# Side-chain changes in a minibinder against GMP synthase

A tyrosine on a helix marked the target site, with an isoleucine further along that helix and a phenylalanine on a nearby loop beside several charged residues. The target was the ATP pyrophosphatase domain of glutamine-hydrolyzing GMP synthase from Mesoplasma florum, and the binder was a 90-residue helical protein. All structures, and all judgments of whether binding rose, fell or held steady, were computed rather than measured.

Target sequence: WNLDDFIDQQIKEIKETVKDKQVILGLSGGVDSSVAAAIIGKAIGKQLTCIFVDTGLLRKNETIEVMKAYETNFDINIKLVEASDLFFSELKGIKEPEAKRKIIGKCFIDVFTDAARQHKDADFLAQGTIYPDVIESSSHGASSKTIKSHHNVGGLPEDLKFRLIEPLRNLFKDEVRQVGFKLGLPEEMINR

Starting binder: GLKKIIREYVRKVKAGELDEAAKERYSGELSNHFHAFHQMVKELGGKSPDLHEFFQRVKHIENRQEFLAEFFKLLERSEDARRVFWEAAQ

The predicted pose of the binder on its target:
């Protein structure tokens, strides 16, 4: 597996698939979505709109730094959605770590879904799905759940039918980090 | 391709004929067919409790070679997994 060939192939495939259409991507500050945004941004520039959900779980200056790093390093559109009130409200009184993780996940999907309604002209939804995520969803059997990776992403309205782009789905986390370094992402974003 | 790799590995596990050089070779060959391997694993995910345990063990693995090592360990220690993958490789 050659890192440079992988990046070049993904850029080529993204350009051929997207053409002149619009793509949205949800950013949570994680390395996977950040690297996905970097690859797609290198391929299509301003045709990519990243929806960055401010959960309030990052420090305030950290949110600003992440936004600036994306805008400075990649020619993409970023839209900030301030959702800290929702996240703190839903997490109030919750102490169990797994319960917190589920609530955070649900809140992110709810916020992203609402923001996606304001981008009905987008034809594609991009996700930072990596190979362990794909394996995990296959193992549950009850993956009749929420998100299908094709035309109807779970939690989205029926009138918002996106085609899915998952440039990292065959990669493991260490490979994702190497792609991030190669594409010039700040070390702080890669090591999160 | 992929089906031949799986059949050969299962045979060698049953015969007790694996050494470290063979395991490294099969790891390299399986990596070259990783997309097809992924599709096979996905289709078989509900067919064995041992596959469910495997998925729980590998979901946190960050390295491809470590993931493949766990897969080969599954085939070495689970007759049920060997049966499932042998049937899929026909």
């Amino acid at each position: 597996w050659n890192l440079d060939d992988f990046i070049d192939q993904q850029i080529k495939e993204i350009k051929e698939t997207v053409k002149d259409k619009q793509v949205i991507l949800g950013l949570s500050g994680g390395v996977d979505s950040s690297v996905a945004a970097a690859i797609i941004g290198k391929a299509i520039g301003k045709q990519l709109t990243c929806i960055f959900v401010d959960t309030g779980l990052l420090r305030k200056n950290e949110t600003i730094e992440v936004m600036k790093a994306y805008e400075t390093n990649f020619d993409i559109n970023i839209k900030l959605v301030e959702a800290s009130d929702l996240f703190f409200s839903e997490l109030k009184g919750i102490k169990e770590p797994e319960a917190k993780r589920k609530i955070i996940g649900k809140c992110f999907i709810d916020v992203f879904t609402d923001a996606a309604r304001q981008h009905k002209d987008a034809d594609f939804l991009a996700q930072g799905t990596i190979y362990p995520d794909v394996i995990e969803s296959s193992s549950h059997g009850a993956s009749s759940k929420t998100i299908k990776s094709h035309h109807n992403v779970g939690g989205l309205p029926e009138d918002l039918k996106f085609r899915l782009i998952e440039p990292l789905r065959n990669l493991f986390k260490d490979e994702v980090r190497q792609v991030g370094f190669k594409l010039g992402l700040p070390e702080e974003m890669i090591n999160r | 391709g992929l089906k031949k790799i799986i059949r050969e590995y299962v045979r060698k596990v049953k015969a007790g004929e694996l050494d470290e050089a063979a395991k490294e070779r099969y790891s390299g060959e399986l990596s070259n067919h990783f997309h097809a391997f992924h599709q096979m694993v996905k289709e078989l995910g509900g067919k064995s409790p041992d596959l469910h345990e495997f998925f729980q063990r590998v979901k946190h693995i960050e390295n491809r070679q470590e993931f493949l090592a766990e897969f080969f360990k599954l085939l070495e220690r689970s007759e049920d997994a060997r049966r499932v993958f042998w049937e899929a490789a026909q």

At the start, binder Phe34 and Phe67 lay against target Tyr131 and Phe172, while binder Phe55 met target Ile135 and Ser139. The backbone of binder Glu62 was hydrogen-bonded to that of target Lys173 and Asp174. Each variant was made from, and compared with, the best design so far, called the working design.

## 1. Lys59Ile

The Lys59Ile change was predicted to be neutral for binding. On the binder's third helix, lysine had rested against target Glu136, and isoleucine kept that contact while also reaching target Ile135. The added nonpolar contact brought no evident advantage, so the starting sequence remained the working design.

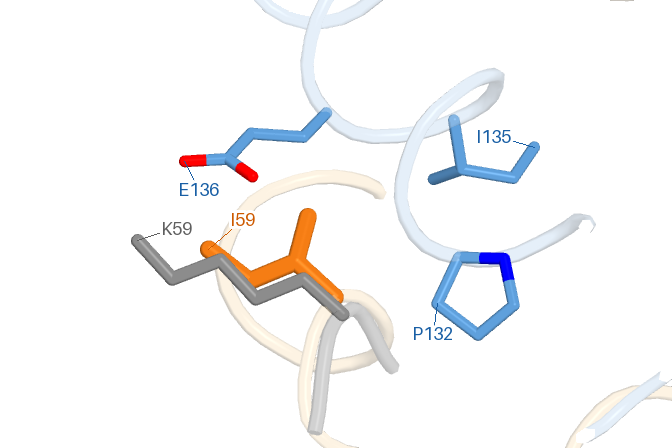
Lys59Ile is shown with target Pro132, Ile135 and Glu136, with the old side chain gray, the new one orange and the target's residues blue. In every panel, a dashed line is a polar contact in that particular model; some don't hold up in repeat predictions, and the text doesn't count them.

## 2. Phe55Tyr/Glu62Asp

As for Phe55Tyr/Glu62Asp, the binder ended up with worse predicted binding. The variant could not be placed reliably on the target, so its contacts were unknown. Tyrosine added a hydroxyl to a ring that had met target Ile135, and aspartate shortened a loop side chain that had formed a salt bridge with target Arg177. Either might have been responsible, and neither was kept.

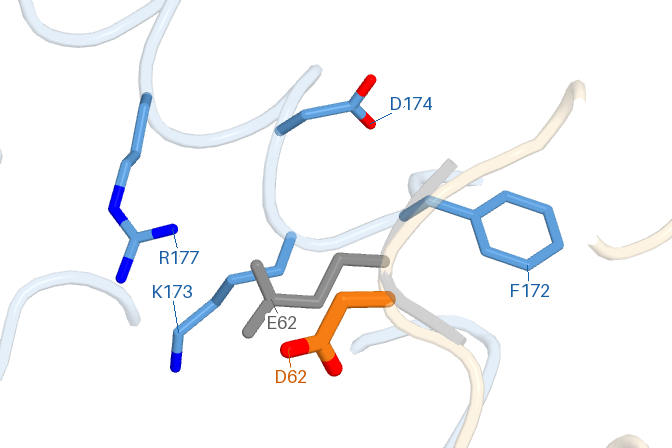
Glu62Asp is shown with target Phe172, Lys173, Asp174 and Arg177.

## 3. Ile61Leu

Compared with the working design, the Ile61Leu variant was predicted to bind more weakly. Ile61, in the loop between the binder's third and fourth helices, had only grazed target Pro132 and Phe172. With leucine, the model gave no dependable arrangement of the complex, leaving the loss unexplained by contacts. The mutation was dropped.

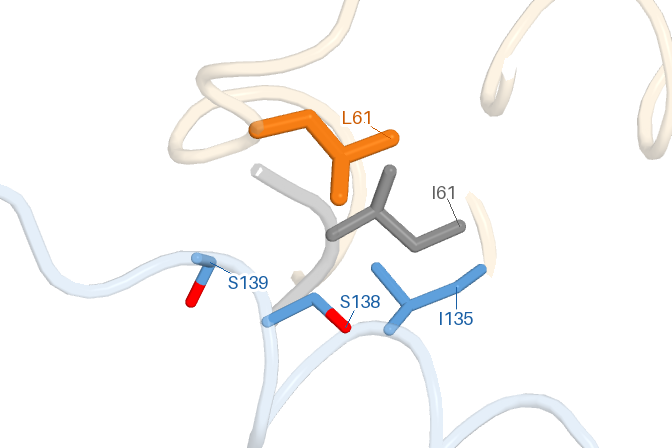
Ile61Leu is shown with target Ile135, Ser138 and Ser139, with the old binder laid onto the new pose.

## 4. Phe34Arg/His35Ala/Val58Ala/Ile61Phe

Predicted binding to the target under Phe34Arg/His35Ala/Val58Ala/Ile61Phe was greatly improved. On the binder's second helix, Phe34 had lain against target Tyr131 and Phe172. Arginine instead formed a salt bridge with target Glu175 and a hydrogen bond to the backbone of target Asn170, roles suited to its positively charged tip. Binder Ala35, like the histidine before it, hardly met that asparagine. Binder Ala58 reached target Ile135 where valine had made no lasting contact, and binder Phe61 settled against target Phe172.

The binder also shifted on the target. Its Arg64 gave up bonds to the same partners that Arg34 acquired, and its Asn63 lost a hydrogen bond to target Asp174. The gain may have come from a better distribution of charged and aromatic groups, but no single mutation could be credited. All four were carried forward.

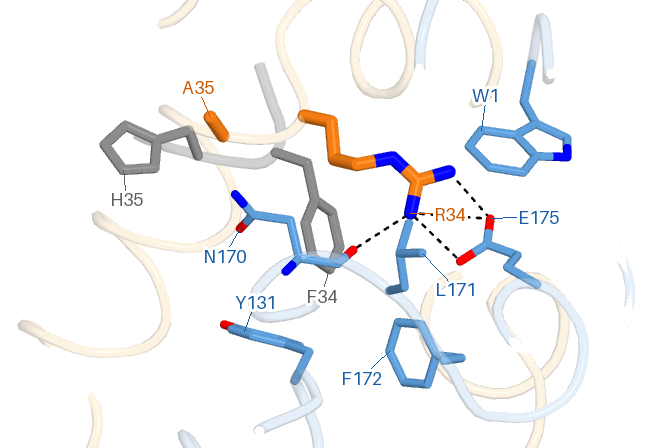
Phe34Arg/His35Ala is shown with target Trp1, Tyr131, Asn170, Leu171, Phe172 and Glu175.

## 5. Asn63Ser

Asn63Ser was computed to be unfavorable for binding. The binder's loop asparagine had leaned on target Asp174, whereas the shorter serine only brushed that residue and target Phe172. Binder Arg34 and His38 also lost their hydrogen bonds to target Asn170, suggesting that the loop helped to seat the second helix. Asn63 was retained.

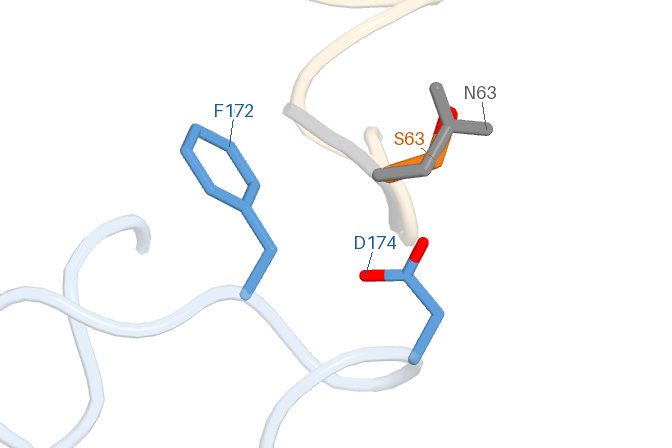
Asn63Ser is shown with target Phe172 and Asp174.

## 6. His38Leu/Lys59Ala/Gln65Glu/Glu76Gln

The His38Leu/Lys59Ala/Gln65Glu/Glu76Gln change made little difference to predicted binding. Binder Leu38 kept histidine's packing against target Tyr131 and Asn170 and the backbone hydrogen bond to the tyrosine, but its side chain could not hydrogen-bond to the asparagine. Binder Ala59 still touched target Glu136. Positions 65 and 76, on the binder's fourth helix, made no persistent target contact before or after. None of these mutations was kept.

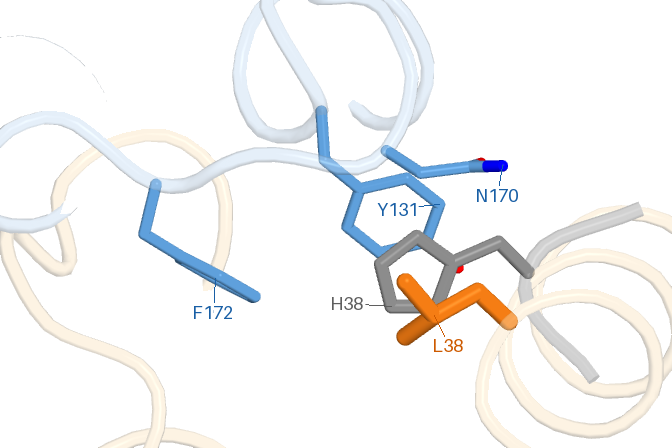
His38Leu is shown with target Tyr131, Asn170 and Phe172.

## 7. Lys59Ala

As for Lys59Ala alone, the binder was predicted to bind worse. Alanine preserved the contact with target Glu136, while binder Asn63 came away from target Asp174 and new contacts appeared elsewhere. These changes did not clearly explain the loss. Because the same mutation had been tolerated in variant 6, its cost apparently depended on the accompanying residues. Lys59 stayed.

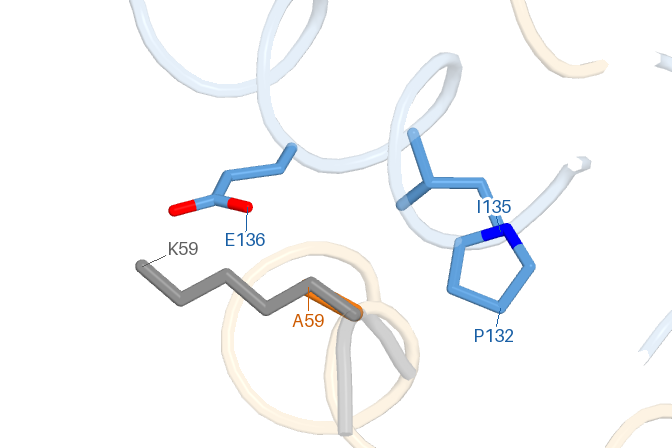
Lys59Ala is shown with target Pro132, Ile135 and Glu136.

## 8. Gln56His/Arg64Phe

Against the working design, the Gln56His/Arg64Phe variant had weaker computed binding. Binder Gln56 had only skimmed target Ser139, and histidine found no stable partner. Binder Arg64 had lain against target Phe172 and Glu175, but phenylalanine kept only the aromatic neighbor. Binder Arg34 and His38 also lost contacts with target Asn170. A nonpolar ring may have suited the acidic surroundings less well than arginine, although the mutations were not separated. Both were discarded.

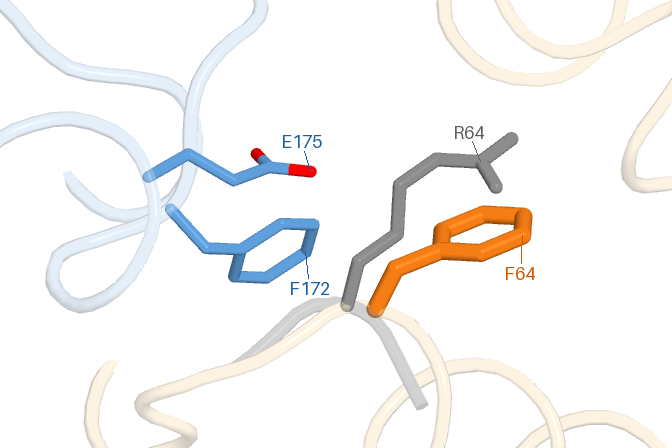
Arg64Phe is shown with target Phe172 and Glu175.

## 9. His38Trp

Modelled binding under His38Trp was slightly improved. Tryptophan kept the packing and backbone hydrogen bond with target Tyr131 and exchanged target Asn170 for Phe172. Nearby, binder Lys42 gained contacts with target Ile135 and Ser138, while binder Arg34 lost its hold on target Asn170. Extra aromatic packing may have narrowly outweighed the lost hydrogen bonds. This variant became the working design.

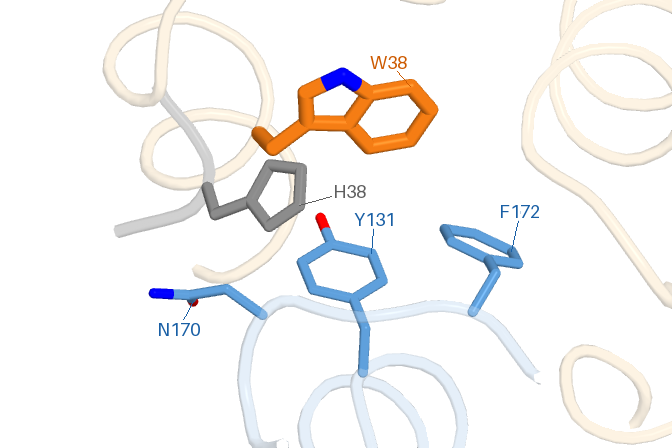
His38Trp is shown with target Tyr131, Asn170 and Phe172.

## 10. Trp38His/Lys42Leu

Trp38His/Lys42Leu was predicted to be slightly favorable. The restored histidine returned to target Asn170, as did the hydrogen bond from binder Arg34. One helical turn away, binder Lys42 had lain across target Tyr131, Val134 and Ile135, with its positive charge close to target Arg169. Leucine lost a backbone hydrogen bond to target Ser138 but covered the same nonpolar patch without that charge.

The variant was carried forward. It differed from variant 4 only by Lys42Leu, so the two small gains together pointed to a benefit from leucine, plausibly through relief of repulsion.

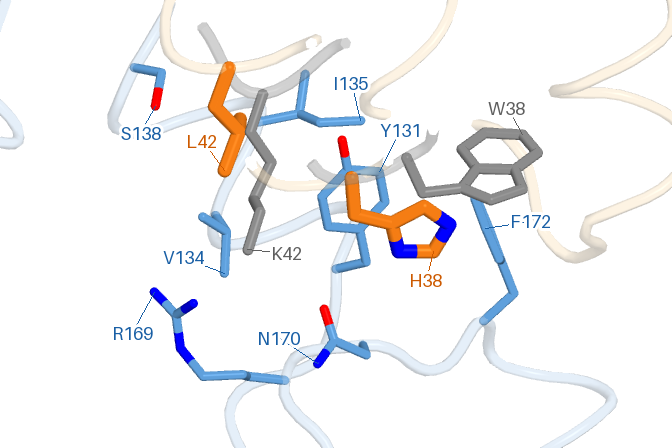
Trp38His/Lys42Leu is shown with target Tyr131, Val134, Ile135, Ser138, Arg169, Asn170 and Phe172.

## 11. Glu62Arg

The Glu62Arg change was neutral for computed binding. Arginine kept the backbone hydrogen bond with target Asp174, lost glutamate's contacts with target Lys173 and brought a like charge near target Arg177. Tolerance of a charge reversal suggested that this loop position contributed mainly through its backbone. The working design kept glutamate.

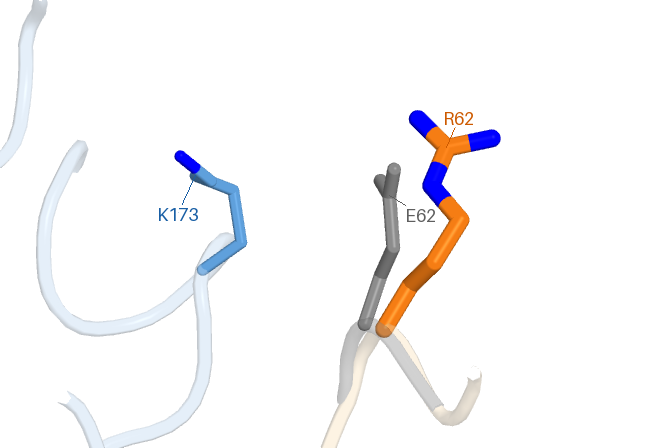
Glu62Arg is shown with target Lys173.

## 12. Phe55Leu

As for Phe55Leu, the binder ended up with better predicted binding. From the third helix, phenylalanine had spread over target Ile135, Ser138 and Ser139, whereas leucine met only the isoleucine. Binder Asn63 regained its hydrogen bond to target Asp174, although binder Ala58 lost contact with target Ile135. The smaller side chain may have kept the useful nonpolar contact without pressing a ring against polar serines. Leu55 joined the working design.

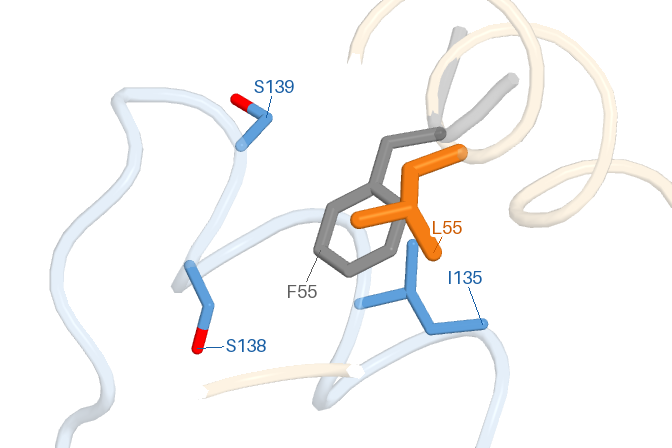
Phe55Leu is shown with target Ile135, Ser138 and Ser139.

## 13. His38Phe

The His38Phe variant and the working design were predicted to bind about equally. Phenylalanine kept histidine's packing and added target Phe172, but gave up the hydrogen bond to target Asn170. Binder residues 62 to 64 also lost contacts, including the hydrogen bond to target Asp174. Gains and losses may have cancelled, and histidine stayed.

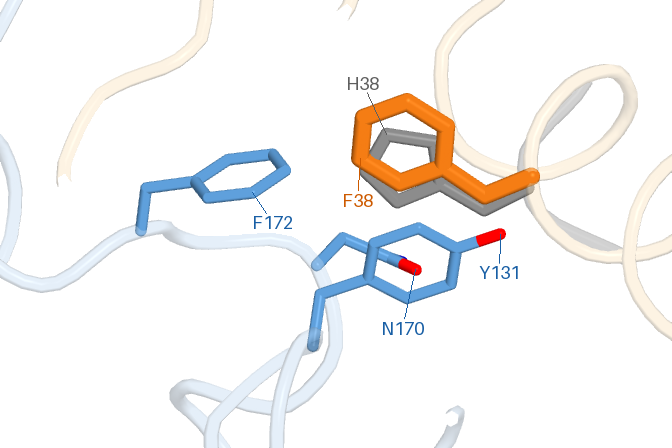
His38Phe is shown with target Tyr131, Asn170 and Phe172.

## 14. His38Leu

Predicted binding under His38Leu was preserved. As in variant 6, leucine lay against target Tyr131 and Asn170 and kept the backbone hydrogen bond to the tyrosine. Binder Lys59 gained a salt bridge with target Glu136, while binder Phe61 left target Phe172. Histidine's hydrogen bond to the asparagine again appeared dispensable, but leucine offered no advantage and was not adopted.

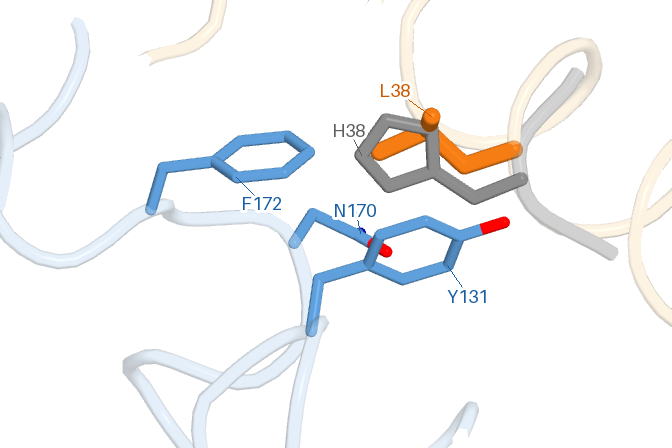
His38Leu is shown with target Tyr131, Asn170 and Phe172.

## 15. Gly46Ala/Lys47Glu

Gly46Ala/Lys47Glu had no appreciable effect on modelled binding. On the binder's second helix, the new methyl group at position 46 reached target Lys145, where glycine had made no lasting contact. Neither residue at position 47 engaged the target steadily. Losses elsewhere, including the contact of binder Leu42 with target Val134, may have offset the addition. Neither mutation was kept.

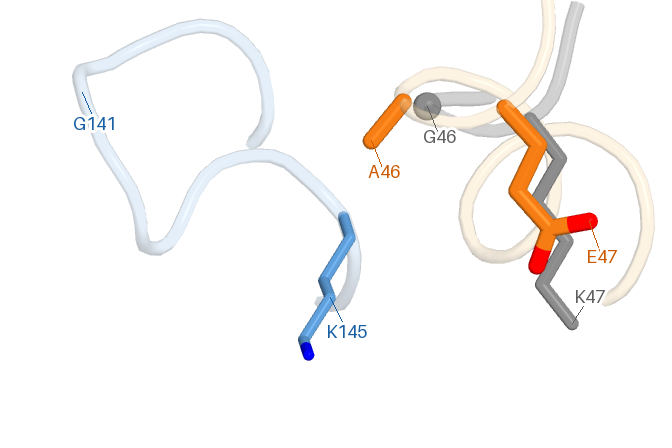
Gly46Ala/Lys47Glu is shown with target Gly141 and Lys145.

## The final design and the target's preferences

The best design was variant 12, which carried Phe34Arg/His35Ala/Lys42Leu/Phe55Leu/Val58Ala/Ile61Phe. It was predicted to bind far better than the start, and its interface was modelled with confidence.

Final binder: GLKKIIREYVRKVKAGELDEAAKERYSGELSNHRAAFHQMVLELGGKSPDLHEFLQRAKHFENRQEFLAEFFKLLERSEDARRVFWEAAQ

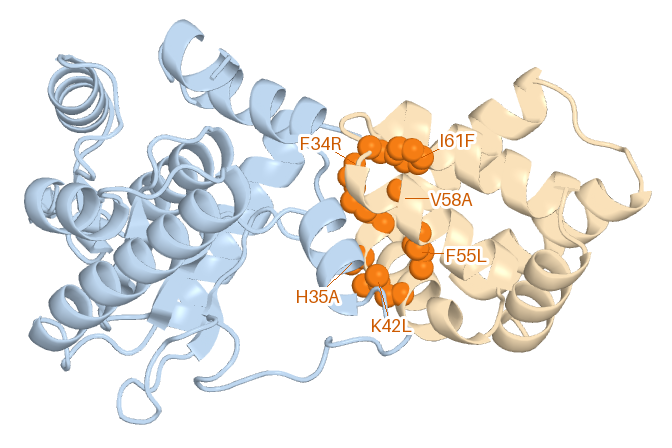
The whole final complex is shown with the target pale blue, the binder pale orange and the side chains that differ from the start as orange spheres.

The predictions favored a nonpolar center, with binder Leu42 and Leu55 on the patch around target Ile135, binder Phe61 on target Phe172, and binder Phe67 on both that ring and target Tyr131. Binder position 38 also lay against the tyrosine and accepted histidine, leucine, phenylalanine or tryptophan.

Around this center, they favored polar binder residues: Arg34 and Arg64 beside target Glu175, Asn63 on target Asp174, and a side chain larger than alanine at position 59, beside target Glu136. Binder position 62 paired its backbone with the target's and accepted either charge.

The changes to avoid, on these predictions, were Asn63Ser, Lys59Ala alone and, in the starting sequence, Ile61Leu. Phe55Tyr/Glu62Asp and Gln56His/Arg64Phe were also disfavored, although each was assessed only as a pair.